Designing a nanobody against a DUF3806 protein

The target is a DUF3806 domain-containing protein from Coprobacillaceae, possibly just one domain of it.

Target sequence: MFFKKKKRNLVDDLELASKWVAKALNSSNYQADYSVESLKEIDRFFKEENKPDGILSKNVGQILFSLGAYVGDVFIKEFGGKWVTDDGKDAEVNVQVVLDNGISFLPVVSCMKVYQASEESNLYTLYLAIKQAAGE

The site is largely helical, spanning target residues L16 to S28, F45, and Q62 to S66, with loop residues I55 and N59 alongside. The binder is a nanobody, numbered sequentially along its chain rather than by an antibody scheme.

Starting sequence: EVQLVESGGGLVQAGGSLRLFCAASGFSLGFGDTAWLRQAPGKRREWVALINVFGITKYADSVKDRFTISRDNAKNTVSLQMNSLKPEDTAIYFCAREGYNDGDLWGQGTQVTVSS

Modelled complex:
Amino acid sequence: MFFKKKKRNLVDDLELASKWVAKALNSSNYQADYSVESLKEIDRFFKEENKPDGILSKNVGQILFSLGAYVGDVFIKEFGGKWVTDDGKDAEVNVQVVLDNGISFLPVVSCMKVYQASEESNLYTLYLAIKQAAGE
Amino acid sequence: EVQLVESGGGLVQAGGSLRLFCAASGFSLGFGDTAWLRQAPGKRREWVALINVFGITKYADSVKDRFTISRDNAKNTVSLQMNSLKPEDTAIYFCAREGYNDGDLWGQGTQVTVSS
């Protein structure tokens, strides 16, 4: 009879969600190795799985949070930085990455934009834009 | 407070069906893998079924085609539909959330007894 009582915070959820979605991506033949090149794999995931009977036909909100956690970790690995969270309403959508170069963004919102296909933007293009702003 | 609670166990005749439920509080089941395991008296705990963050499922050979794992993210529950039950399915059934850093989280278990 094992019962562990531990309050989880949103940063802990981000860490676990990132690791588990990377595992699920790799199991589904999307290479998720936390490299910046893997952002192209996430972009491909959105193109291929956002259809009837695709992975993104169900559980979209949860999957977008988990992909946002993964994407945020890719940027933190590349540029240095940290997660910034709060306890407000919509806290899961508003999880923020603050990079060491001073740039910040909302990776869950970035994933929502790619999912909605409201623009031709994608995550690799976001990376290139942030890299250019940081490298000037 | 972080907790898993199993329910739905009971006594059933061979060939019958049961549906088990696992409810989580204090965290979201959708952000990680969730598994059902079982332990019969005098035997090791064995893996039964798993559902990953994408909703993709895997089953132990002994239960394949008879058991179905599913997740309802809105209710924050995972269920196990058990059909064509056999006496060898008699066990305490546990749901578990696998953790990377903090170890696994387990419920108290729910007893399933299948009479011949």

All structures and outcomes here are predicted from modelled interfaces, not measured. Each variant is made from, and compared with, the best design so far, the incumbent.

What happens with D33W in the binder's CDR1 and F54L in CDR2? The variant comes out far behind in the prediction, with no reliable pose. D33 lies against target W20 and forms a salt bridge with K23, while F54 sits in a hydrophobic pocket of target V21, A24, L25, F45, I55 and I63. Losing the charge pair or shrinking the pocket residue could each matter.

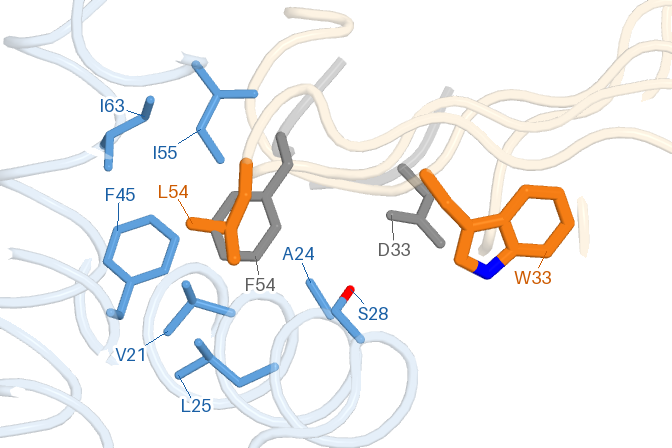
F54L and D33W near target V21, L25, F45 and I63, with old side chains gray, new ones orange and target residues blue. In every panel, a dashed line is a polar contact in that particular model; the discussion ignores those that don't recur across predictions.

How does Y100E in CDR3 fare? It is predicted to be tolerated, and the incumbent stays. The tyrosine rests on target K19 and W20, whereas glutamate forms a salt bridge with K19, and binder F31 picks up target D13. The charge pair may offset the lost ring.

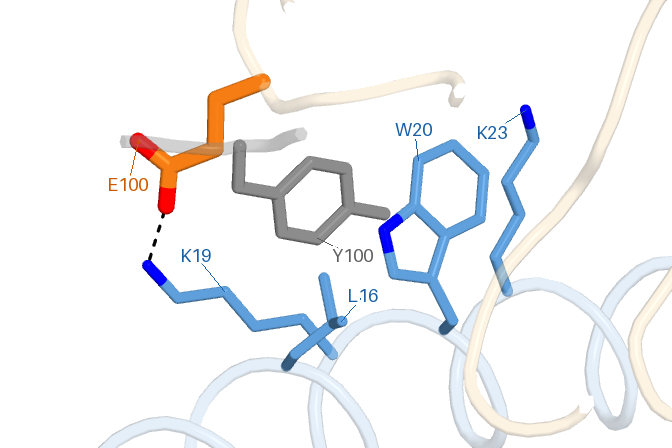
Y100E beside target L16, K19, W20 and K23.

What does F54M do? It is predicted to be very damaging and is dropped. No dependable pose emerges to replace the one with phenylalanine in the pocket. Methionine is hydrophobic too, so the pocket probably needs a particular shape as well.

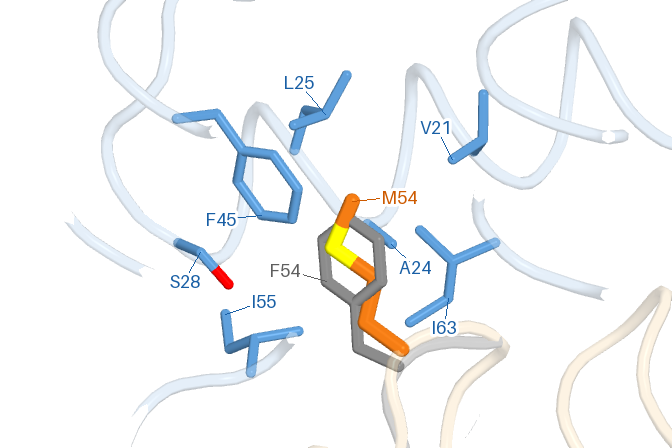
F54M with target V21, A24, L25, F45, I55 and I63.

What about V53L in CDR2 together with Y100F? The pair comes out ahead in the prediction and becomes the incumbent. Valine touches target W20 and V21, while the longer leucine reaches V21, Q62 and I63. The backbone hydrogen bonds from binder positions 30 and 53 move from target Q62 to N59, and F100 keeps the tyrosine's contacts with K19 and W20. Leucine may fit better between the helices, but this variant cannot separate the swaps.

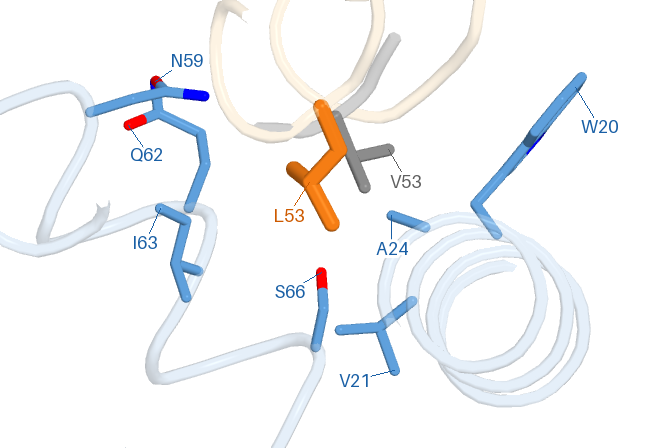
V53L among target W20, V21, N59, Q62 and I63.

Does F100L make a difference? Predicted binding is about the same, so F100 stays. Leucine lies against target K19 and W20 just as phenylalanine does, suggesting that an aromatic ring is not essential here.

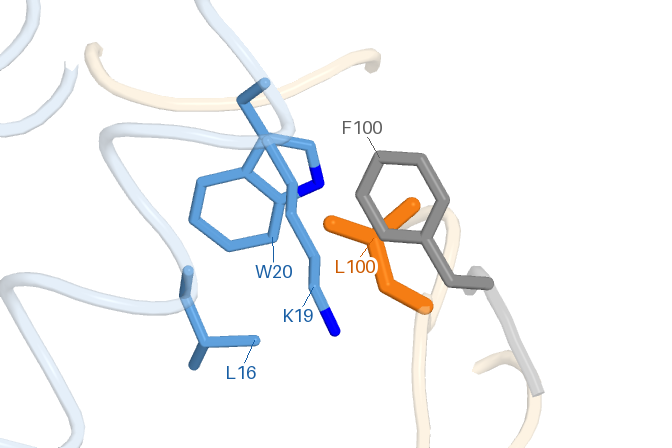
F100L next to target L16, K19 and W20.

How does F54W compare? It is predicted to bind much more weakly and is discarded. Tryptophan keeps most of the pocket contacts and adds hydrogen bonds to target S28 and the backbone of A24. However, the pose shifts, and binder G30 and L53 lose their backbone bonds to target N59. The larger ring seems to fit only by displacing the binder.

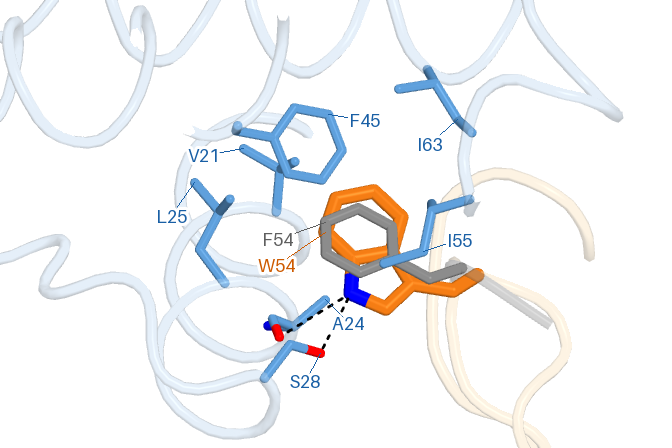
F54W with target A24, L25, S28, F45 and I63.

And F54V? This swap falls far behind in the prediction, without a credible pose, so F54 remains. Valine probably leaves much of the pocket empty. With smaller, flexible and larger replacements all faring badly, phenylalanine appears closely matched to this space.

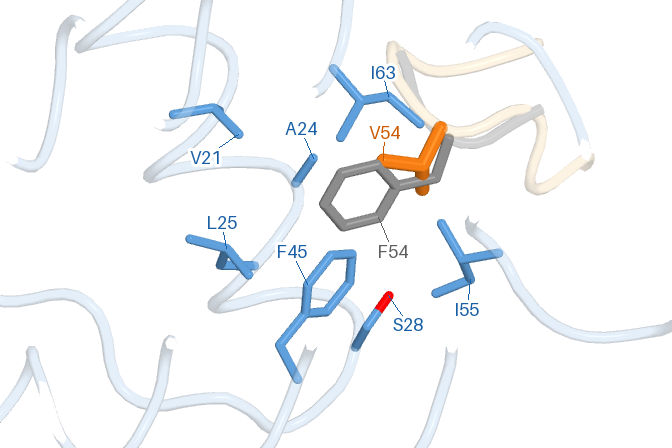
F54V, laid onto the earlier design's pose, with target V21, L25, F45 and I63.

What is the effect of F31I in CDR1? It is predicted to be tolerated but does not displace the incumbent. Phenylalanine contacts target Q62 and F65, while isoleucine contacts L16, A17 and Q62, and binder L53 loses touch with Q62. The exchange looks roughly even, implying that the F65 contact is dispensable.

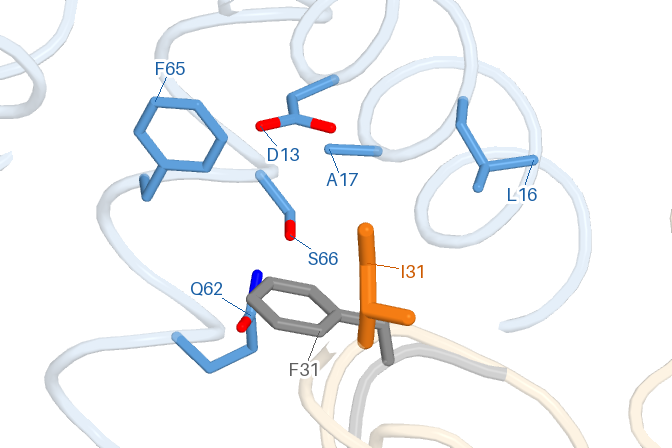
F31I near target L16, A17, Q62 and F65.

How does I56K in CDR2 turn out? It comes out level in the prediction and is not kept. Binder I56 only grazes target S28 and I55. Lysine lies against I55 without forming a salt bridge, and binder R97 loses its contact with target W20. Position 56 seems peripheral enough to accept a charge.

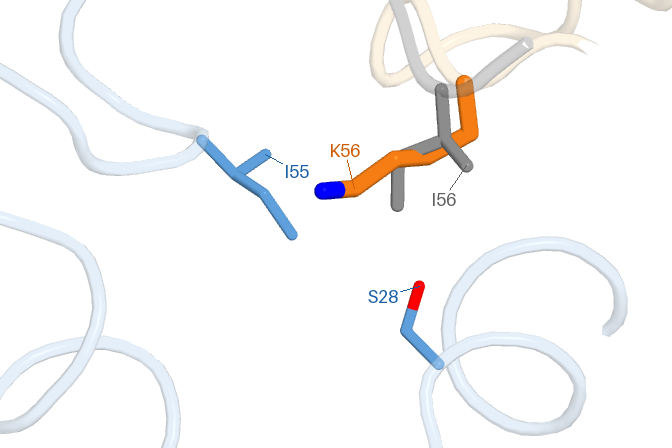
I56K beside target S28 and I55.

What follows from pairing G30F in CDR1 with F100R? The combination is predicted to be severely damaging and is dropped. F30 leans on target N59 and Q62 but lacks the glycine's backbone bond to N59, and binder L53 loses its own bond there, along with Q62 and I63. R100 finds no stable contact in place of K19 and W20. Both ends of the interface change, so either swap could be responsible.

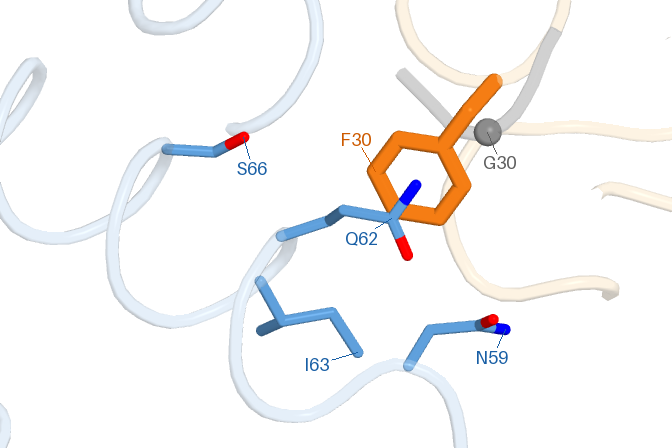
G30F with target N59, Q62, I63 and S66.

What about G30L with N52F in CDR2? The variant is far behind in the prediction, and the incumbent stands. Originally, binder G30 bonds to target N59 and binder N52 just brushes A24. Afterwards there is no reliable pose. Added bulk at either position may crowd the interface, though neither swap is tested alone.

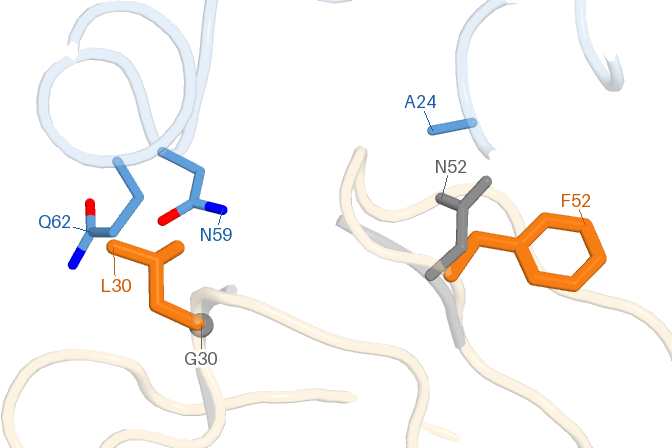
G30L and N52F, laid onto the earlier design's pose, near target A24, N59 and Q62.

Where does F31S land? It is predicted to bind more tightly and becomes the incumbent. Serine keeps the contact with target Q62 and gives up F65. The pose shifts, with binder L53 leaving Q62 and F100 gaining target L16. A small residue may let the binder settle more favorably, which the bulkier isoleucine apparently does not.

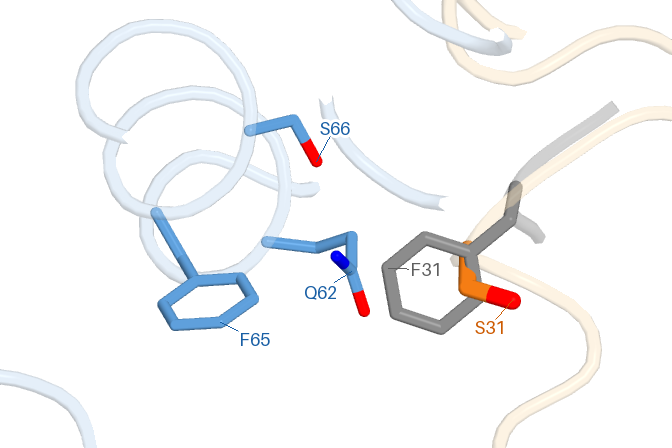
F31S beside target Q62, F65 and S66.

What does restoring tyrosine with F100Y do? It comes out behind in the prediction, so F100 stays. Tyrosine holds target K19 and W20 but loses L16, whose nonpolar side chain may suit a ring without a hydroxyl. This suggests that Y100F contributed to the earlier gain, although the pose has since changed.

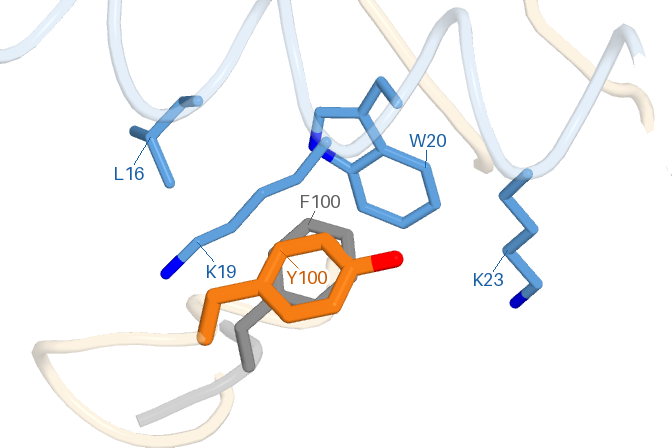
F100Y with target L16, K19, W20 and K23.

How do S31T and D33Y fare together? They are predicted to bind much more weakly and are not kept. Threonine touches target Q62 as serine does. Y33 contacts W20, K23 and A24 and bonds to the A24 backbone, but the salt bridge with K23 is gone. Binder L53 also loses target I63, and F100 loses L16. Replacing the aspartate is a plausible cause, but the threonine cannot be excluded.

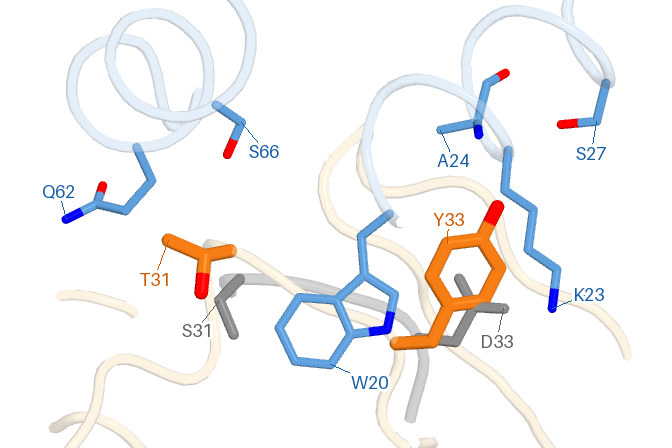
D33Y and S31T near target W20, K23, A24 and Q62.

What does F100R do by itself? It is predicted to be damaging, and the incumbent is unchanged. Phenylalanine's contacts with target L16, K19 and W20 give way to no lasting contact, and binder E98 loses its salt bridge with K23. Arginine may be repelled by these lysines, consistent with glutamate being tolerated earlier. The loss is smaller than with G30F included, hinting that G30F carried its own cost.

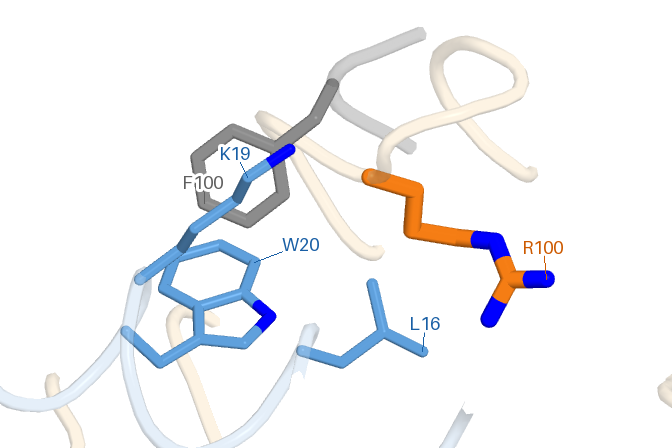
F100R next to target L16, K19 and W20.

What comes of L53I with F100Y? The pair finishes far behind in the prediction and is dropped. Isoleucine keeps target I63 and the backbone bond to N59 but loses V21 and A24. Tyrosine gives up L16 while gaining K23 and a bond to the K19 backbone. Since F100Y alone costs less, isoleucine probably adds to the loss, perhaps because it branches closer to the backbone than leucine.

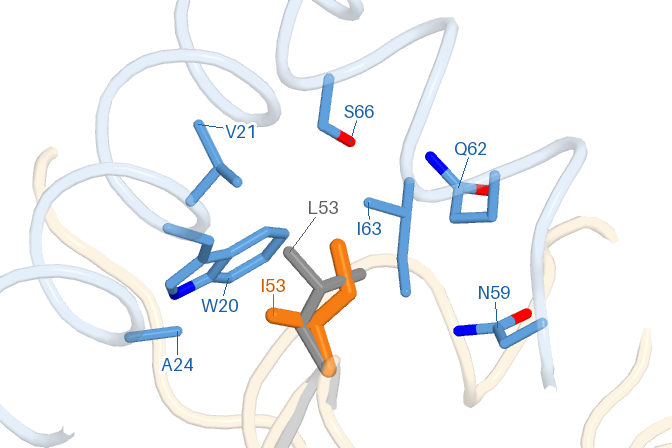
L53I among target V21, A24, N59 and I63.

The best design overall carries F31S, V53L and Y100F. It comes out far ahead of the start in the prediction, with a confidently modelled interface.

Final sequence: EVQLVESGGGLVQAGGSLRLFCAASGFSLGSGDTAWLRQAPGKRREWVALINLFGITKYADSVKDRFTISRDNAKNTVSLQMNSLKPEDTAIYFCAREGFNDGDLWGQGTQVTVSS

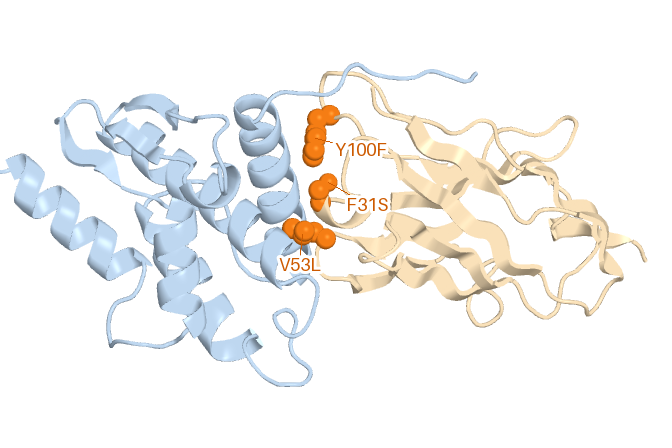
The final complex, with the target pale blue, the binder pale orange and side chains that differ from the start as orange spheres.

For this target, the predictions favor phenylalanine at binder position 54, filling the pocket around target V21, L25, F45 and I63, with leucine beside it at 53. They favor a small serine at 31 and phenylalanine at 100 against target L16, K19 and W20, though leucine at 100 is tolerated in an earlier pose. Binder D33 and E98 supply negative charge opposite target K23, and G30 and L53 make backbone bonds to N59. Keeping G30 and D33 looks prudent, although both are changed only alongside other swaps. Binder V2 and the end of CDR3 also reach the target's N-terminal loop at K5 and R8, contacts that no swap tests directly.

The predictions argue against resizing F54, placing arginine or tyrosine at 100 and, less certainly, using isoleucine at 53 or adding bulk at 30, 33 or 52. Extra hydrogen bonds appear to be poor compensation when the surrounding fit is disturbed.